Computed Substitution Variants of a Nanobody Against an Aminiphilus Cupin Domain-Containing Protein

The target was a cupin domain-containing protein from Aminiphilus, and the binder was a nanobody; residues are numbered sequentially along each chain.

Target sequence: MPFISWNELPEREVTKGFHARMVHGEKATHSLWRIEEGSVLKLHSHPHEQFTYVLEGALELDVEGEVRVLRPGEGAYIPSDTPHMGKALRPCLVMDFFAPVREDYRDAERPR

Starting binder sequence: QVQLVESGGRLVQTGGSLRLSCAASGDTSNIYATGWFRQAPGKEREFVAAIVKKNGKTYYADSVAGRFTISRDNAKNTVALQMNSLKPEDTAIYYCAARNRVARFRSKTYWGQGTQVTVSS

In silico complex, binder last:
Amino acid sequence: MPFISWNELPEREVTKGFHARMVHGEKATHSLWRIEEGSVLKLHSHPHEQFTYVLEGALELDVEGEVRVLRPGEGAYIPSDTPHMGKALRPCLVMDFFAPVREDYRDAERPR
Amino acid sequence: QVQLVESGGRLVQTGGSLRLSCAASGDTSNIYATGWFRQAPGKEREFVAAIVKKNGKTYYADSVAGRFTISRDNAKNTVALQMNSLKPEDTAIYYCAARNRVARFRSKTYWGQGTQVTVSS
């Protein structure tokens, strides 16, 4: 089935206040995040490059010194190995794209 | 066209201090951030510290916060990492990394060859 309905995918809390639904291809990962108000994404980096788009809410994001509050229709490109951190100022719905595949997320998932 | 050369890695005792240096050469005009990563044998490369050129803001991984200090000498085009209260788990190859902005939302990262830091018990 090539078609995706996010509402039909399982939601898992990946870290406190960050709930994700995920689709893994051969070369990329898409994820839809529901983020509770006030949740903090602590400073981190990963080798995967990332595109982040806010669909609902307000997300404050610091990408290695560039700081913005992102609102619906806005996003960020996070290059490979770039330290970033953030905070949900409101309840957020956020779409992330990673390349290559987030193997760490995929390997942590369990079969039904 | 950016070259990064790290120096200062060596063997030190637990509790000791060490200063690493990273010298940048070539076309450095668009470098906007410089920092350090490290990789221990059998582990993934991890972020250590970064400094932003424009305003000097610094970032530290939780594992080194309060012990390591990153600083920049703009006149010499160098970035230093002062490492205090060293622990055996700080043993790693330390890589200098510099980010060059090539477009509004696109950057390129340059890496040095690495310098070995070994912290003995």

Structures and outcomes alike were computed, not measured: every statement about binding is a prediction resting on a score of a modelled interface.

1. Grafting Y59S onto the starting design, the first best design so far, was predicted to loosen its grip on the target greatly. Binder Y59, in CDR2, lay against target residues L43, D62, E64, G65 and M85, and hydrogen-bonded to D62 and to the backbone of G65. The model of S59 was too uncertain for its contacts to be read. Serine is small and has no ring, so a likely reason is the loss of the broad aromatic contact. The starting design was kept.

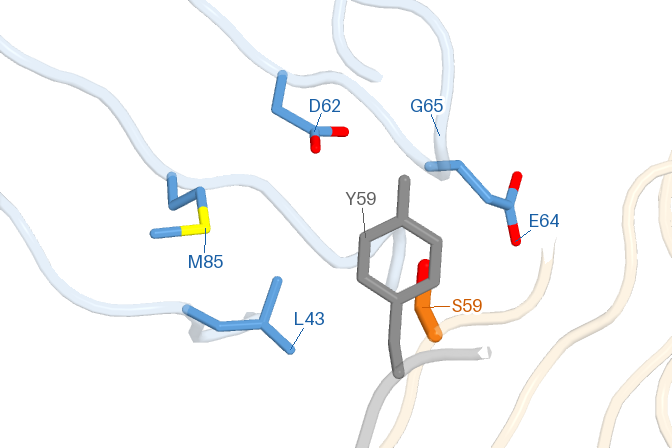
Close-up of Y59S with target residues L43, D62, E64, G65 and M85 in blue, the old side chain in gray and the new one in orange. The close-ups each come from a single predicted structure, whose polar contacts are dashed; some don't hold up in repeat predictions, and the text doesn't count them.

2. By the model's estimate, Y32F appeared to compromise binding severely. Binder Y32, in CDR1, made only marginal contact with target E64, and F32 did the same. The substitution removed a hydroxyl group and kept the ring, but the contacts do not explain so large a predicted loss. The starting design remained the best design so far.

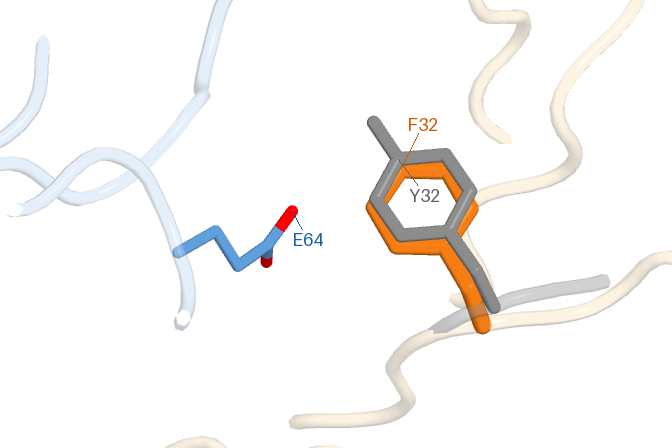
Close-up of Y32F with target residue E64.

3. Y59F left the binder about equally good, as predicted. F59 kept the contacts of Y59 with target L43, D62, E64, G65 and M85, but lost the hydrogen bonds to D62 and to the backbone of G65. This suggests that the aromatic surface mattered more here than the hydroxyl group, in keeping with the poor forecast for serine at the same position. With no predicted gain, the variant was not carried forward.

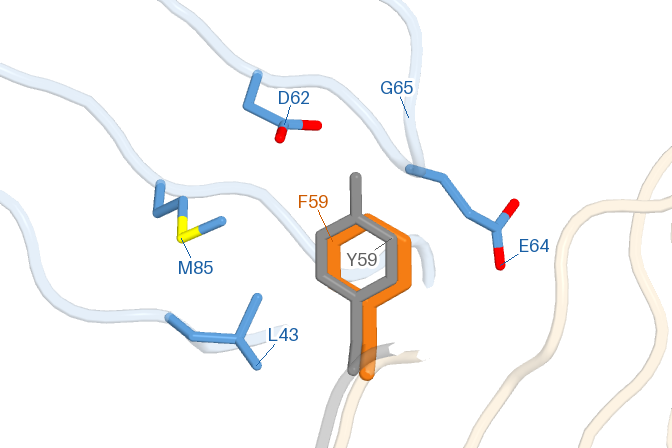
Close-up of Y59F with target residues L43, D62, E64, G65 and M85.

4. In mutant R99V, predicted target binding was greatly diminished. Binder R99, in CDR3, formed a salt bridge with target E64, hydrogen-bonded to the backbone of S80 and D81, and lay against E64 and T82. No reliable placement was obtained for V99. Valine is uncharged and cannot replace the salt bridge, which probably contributed to the loss. The starting design was retained.

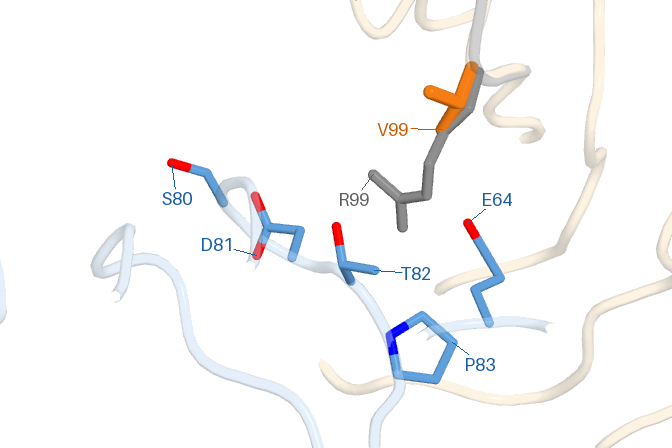
Close-up of R99V, with the variant laid onto the earlier design's pose and target residues E64, S80, D81, T82 and P83 drawn.

5. Grafting R99D onto the best design so far was also predicted to loosen its grip on the target greatly. The substitution replaced the same CDR3 arginine, with its salt bridge to target E64 and its hydrogen bonds to the backbone of S80 and D81. The modelled position of D99 was again unreliable. Aspartate reverses the charge, so repulsion from the acidic E64 and D81 is a plausible reason. The starting design stayed in place.

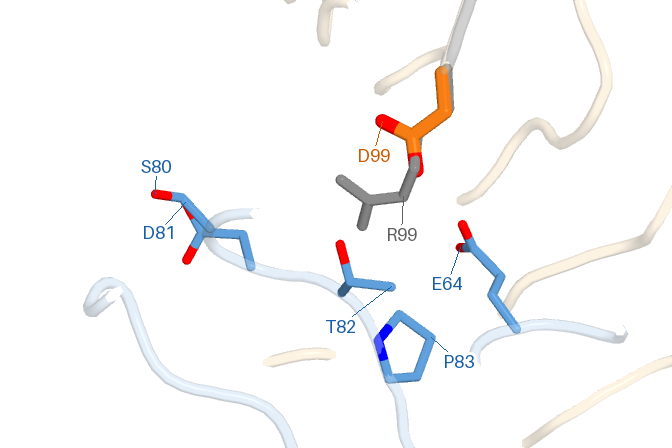
Close-up of R99D, with the variant laid onto the earlier design's pose and target residues E64, S80, D81, T82 and P83 drawn.

6. According to the model, A33V appeared to compromise binding severely. Binder A33, in CDR1, rested against target E64. The contacts of V33 could not be assigned with confidence. Valine is bulkier than alanine, so the site may have had little room for the extra carbon atoms, although the uncertain model cannot confirm this. The variant was set aside.

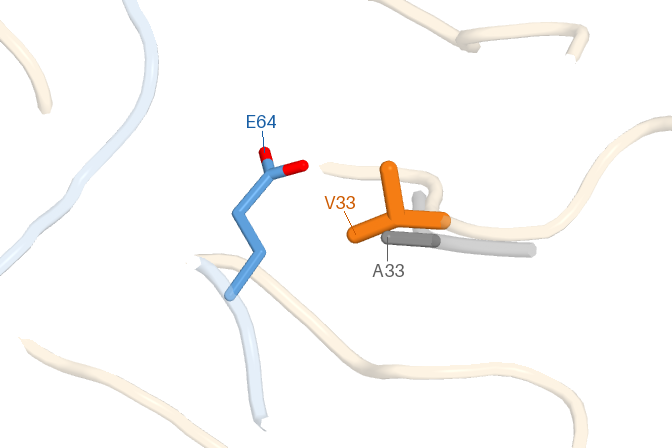
Close-up of A33V with target residue E64.

7. T109R left the binder stronger, by prediction, and became the best design so far. Binder T109, in CDR3, had only grazed target S80. R109 formed a salt bridge with E64, hydrogen-bonded to T82 and to the backbone of D81, and lay against D81. Elsewhere, Y32 gained contact with E66, while R99 lost its hydrogen bonds to the backbone of S80 and D81 and its contact with T82. The likely benefit was a long, positively charged side chain placed beside acidic residues, outweighing what R99 gave up.

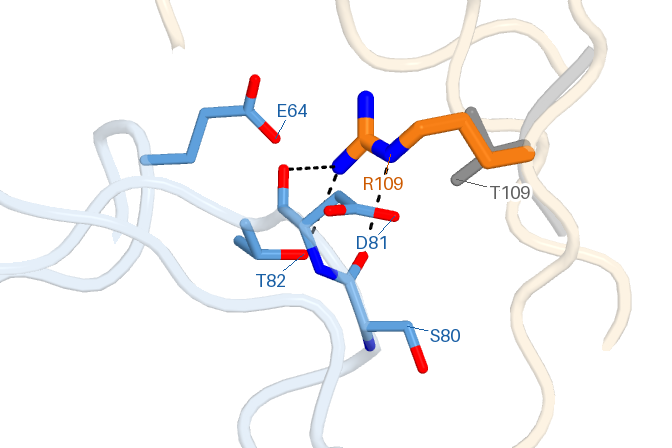
Close-up of T109R with target residues E64, S80, D81 and T82.

8. In mutant A103R, predicted target binding was enhanced, and this variant, which also carried T109R, became the best design so far. Neither A103, in CDR3, nor R103 held a steady contact with the target. The changes lay nearby: binder V102 gained contact with target Y77 and P79, while R109 lost its salt bridge with E64. The benefit may have been indirect, through the new placement of V102, but the contacts do not settle the matter.

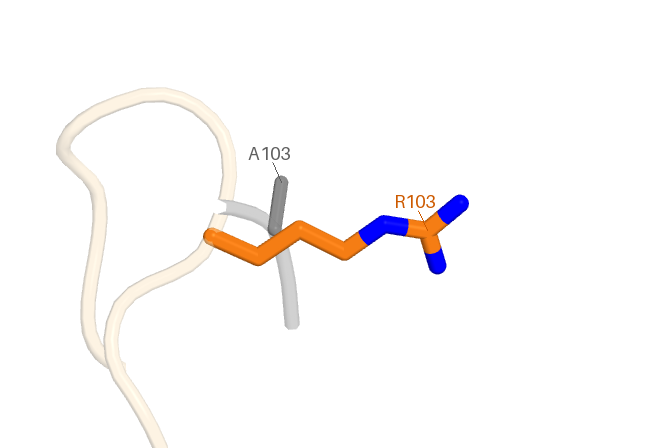
Close-up of A103R, with no target residue close enough to be drawn.

9. Grafting R109T onto the best design so far was predicted to loosen its grip on the target greatly. This restored the original CDR3 threonine while keeping R103. R109 had hydrogen-bonded to target T82 and to the backbone of S80 and D81, and had lain against D81; T109 only skimmed S80. R99 regained hydrogen bonds to the backbone of S80 and D81, and V52 gained contact with E64. However, Y32 lost its contacts with E64 and E66, and R101 lost its salt bridge with E66. Threonine, short and uncharged, probably could not replace the arginine's contacts. R109 was kept.

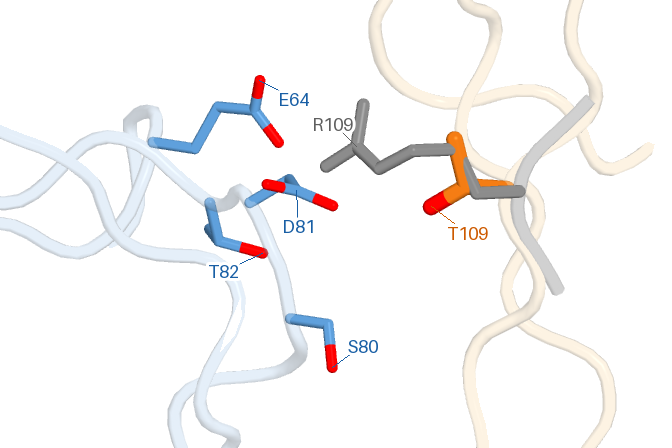
Close-up of R109T with target residues E64, S80, D81 and T82.

10. As modelled, Y32V appeared to compromise binding. In the best design so far, binder Y32, in CDR1, hydrogen-bonded to the backbone of target E64 and lay against E66; V32 held no steady contact. R109 regained a salt bridge with E64 but lost its hydrogen bond to the backbone of S80, and V102 lost Y77 and P79. Valine has neither a hydroxyl group nor a ring, which probably explains the loss of the direct contacts. The variant was not adopted.

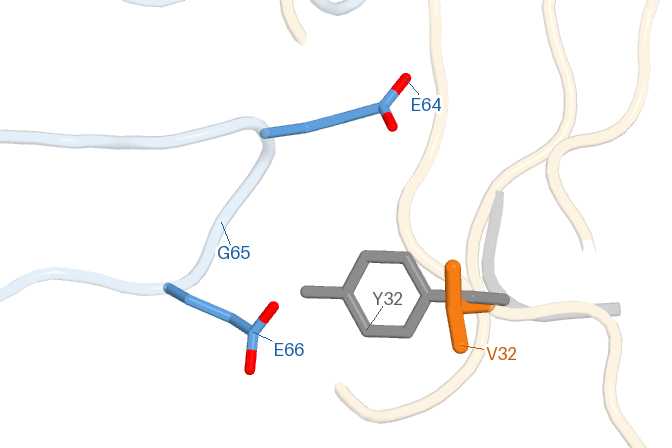
Close-up of Y32V with target residues E64, G65 and E66.

11. S107M left the binder much weaker, by prediction. Binder S107, in CDR3, lay against target P79, and M107 did too. What changed was its neighbor V102, which lost contact with both Y77 and P79. The longer methionine may have disturbed the fit of the loop around P79. The best design so far therefore kept S107.

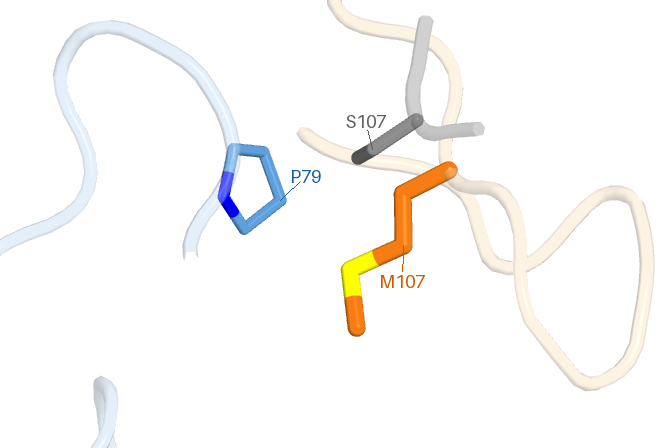
Close-up of S107M with target residue P79.

12. In mutant Y59W, predicted target binding was diminished. W59 kept contact with target L43, E64 and G65 but no longer touched D62 or M85, and both hydrogen bonds made by the CDR2 tyrosine were absent. R99 gained contact with P79. Because phenylalanine had been predicted to serve about as well in the starting design, the larger shape of tryptophan is a more likely cause than the missing hydroxyl group. Y59 was retained.

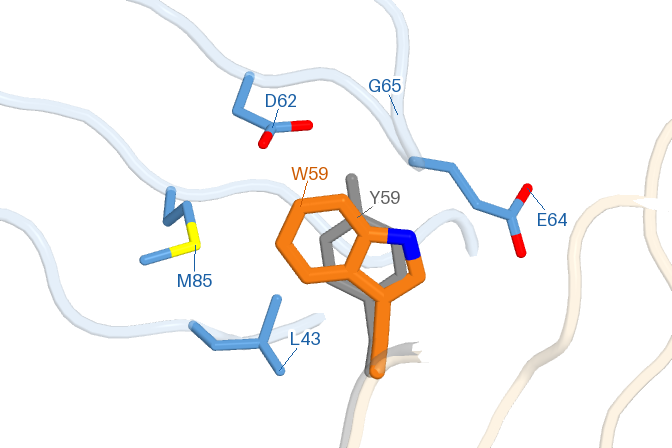
Close-up of Y59W with target residues L43, D62, E64, G65 and M85.

13. Grafting S107A onto the best design so far was predicted to leave its grip on the target about unchanged. A107, in CDR3, kept the contact with target P79 that S107 had made, and R99 gained contact with the same proline. Alanine is small, like serine, but lacks its hydroxyl group, which suggests that this group contributed little. The variant offered no predicted advantage and was not carried forward.

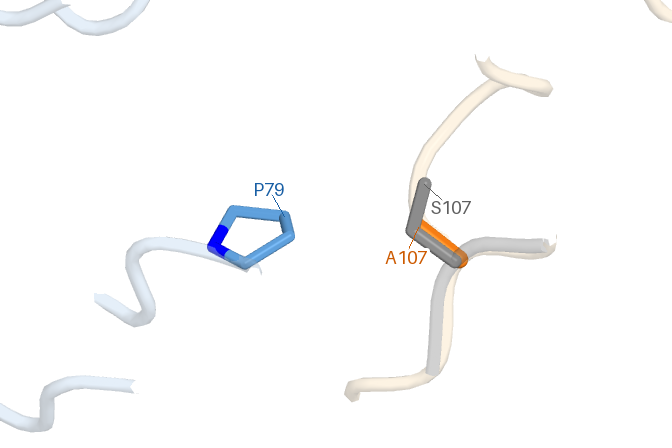
Close-up of S107A with target residue P79.

14. On the computed evidence, R101Y appeared to compromise binding severely. Binder R101, in CDR3, formed a salt bridge with target E66. Y101 still reached E66, through a hydrogen bond and side-chain contact, but without a positive charge. R109 gained a salt bridge with E64, while Y32 lost its hydrogen bond to the backbone of E64 and V102 lost Y77 and P79. Loss of charge pairing with E66 is a reasonable partial explanation. R101 was kept.

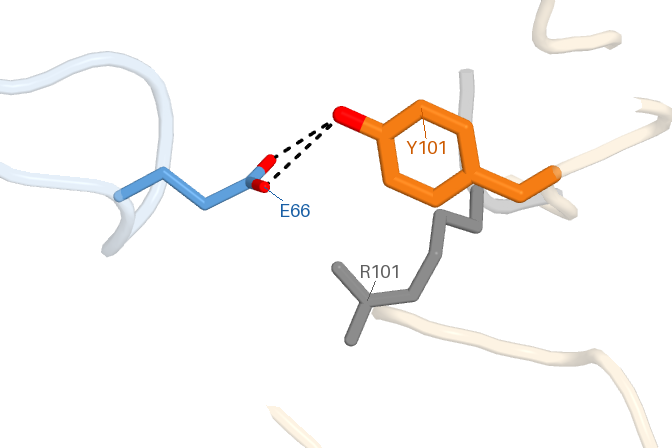
Close-up of R101Y with target residue E66.

15. V102F left the binder weaker, by prediction. Binder V102, in CDR3, touched target Y77 and P79; F102 kept only P79. F105 also lost Y77, and R101 lost its salt bridge with E66. Y32 exchanged a hydrogen bond to the backbone of E64 for one to the backbone of G65, and R109 gained a salt bridge with E64. The bulkier ring probably fitted this part of the interface less well than valine. The best design so far was unchanged.

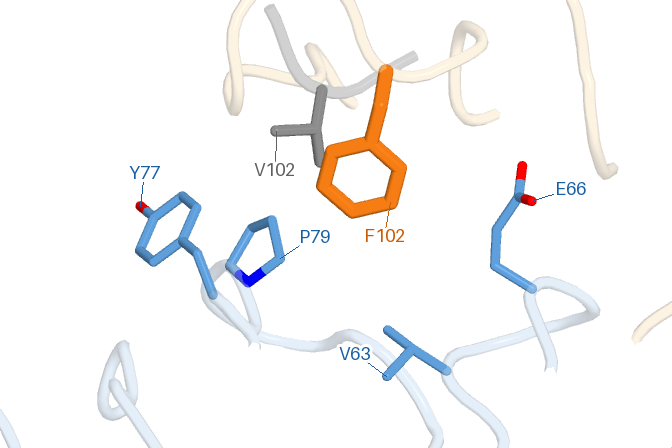
Close-up of V102F with target residues V63, E66, Y77 and P79.

16. In mutant V102W, predicted target binding was greatly diminished. W102 likewise touched target P79 but not Y77. F105 lost Y77, S107 lost P79, and R101 lost its salt bridge with E66. The gains were a hydrogen bond from Y32 to E66 and a salt bridge between R109 and E64. The still larger tryptophan probably crowded the CDR3 contacts, consistent with the smaller predicted loss for phenylalanine. V102 stayed in place.

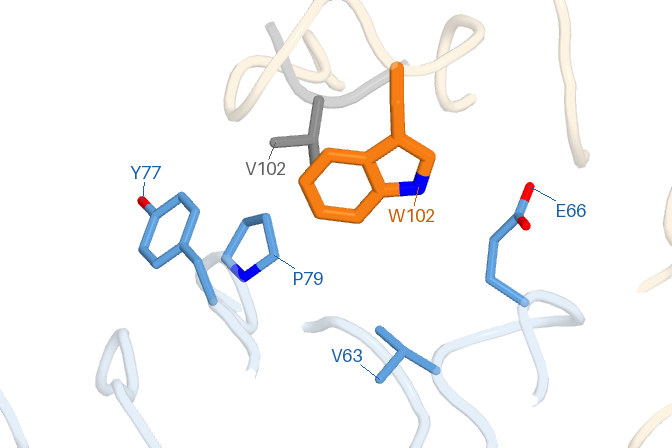
Close-up of V102W with target residues V63, E66, Y77 and P79.

17. Grafting S107G onto the best design so far was predicted to loosen its grip on the target. G107, in CDR3, lost the contact with target P79, although R99 gained contact with that residue. Glycine has no side chain beyond hydrogen, so the loss probably reflects the missing small contact that both serine and alanine supplied. The variant was not carried forward.

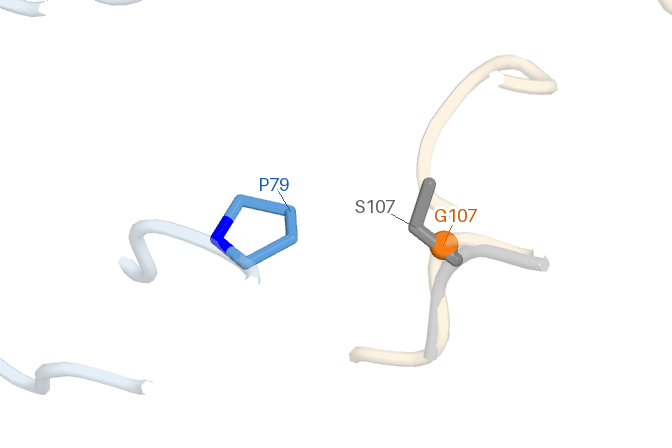
Close-up of S107G with target residue P79.

18. In the model's ranking, A50Y appeared to compromise binding severely. Binder A50, in CDR2, made only slight contact with target E64. Y50 lay against E64 and P83 and hydrogen-bonded to the backbone of G65; F47 gained L43, and R109 gained a salt bridge with E64. Against these gains, K57 lost its salt bridge with D62, Y59 lost contact with E64, and Y32 lost its hydrogen bond to the backbone of E64. The large side chain probably displaced useful neighbors. A50 was retained.

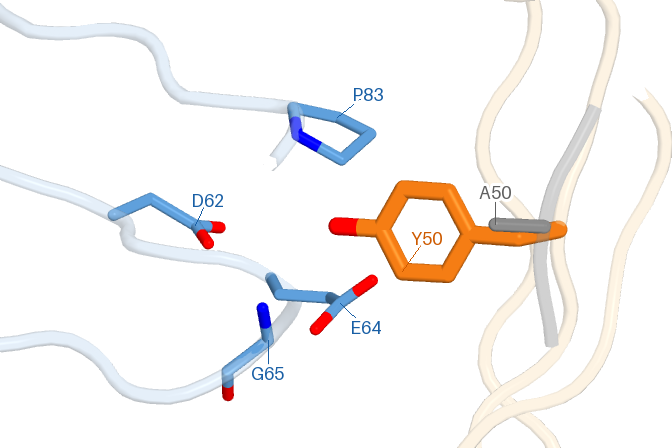
Close-up of A50Y with target residues D62, E64, G65 and P83.

The overall best design was the starting nanobody with T109R and A103R, predicted to be far better than the start.

Final binder sequence: QVQLVESGGRLVQTGGSLRLSCAASGDTSNIYATGWFRQAPGKEREFVAAIVKKNGKTYYADSVAGRFTISRDNAKNTVALQMNSLKPEDTAIYYCAARNRVRRFRSKRYWGQGTQVTVSS

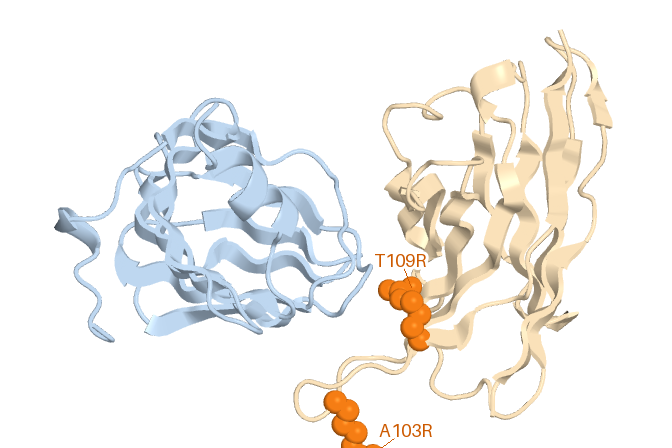
The whole final complex, with the target in pale blue, the binder in pale orange and the side chains that differ from the start as orange spheres.

What this target wants from a binder, as far as the predictions show, is positive charge facing its acidic residues and well-fitted side chains around them. They favor arginine at binder position 99, facing target E64; at 101, facing E66; and at 109, reaching D81, T82 and the backbone of S80. Valine or aspartate at 99, tyrosine at 101 and threonine at 109 were all disfavored. Arginine at 103 was also favored, though it touched nothing steadily and its benefit remains unexplained.

At position 59, the predictions favor a tyrosine or phenylalanine ring against L43, D62, E64, G65 and M85, over serine or tryptophan. At 32 they favor tyrosine over phenylalanine or valine, although the phenylalanine result lacks a clear cause. Compact residues suit the crowded positions: alanine at 33 and 50, valine at 102 near Y77 and P79, and serine or alanine at 107 against P79. Glycine at 107 appears too small and methionine too large.

The final model also keeps K57 paired with D62, R45 paired with D81, F37 and W111 against D81, F47 against P83, and F105 against Y77. These positions were never varied, so their importance is untested. The predictions advise against adding bulk merely to gain contacts, since larger side chains often came with losses at neighboring positions.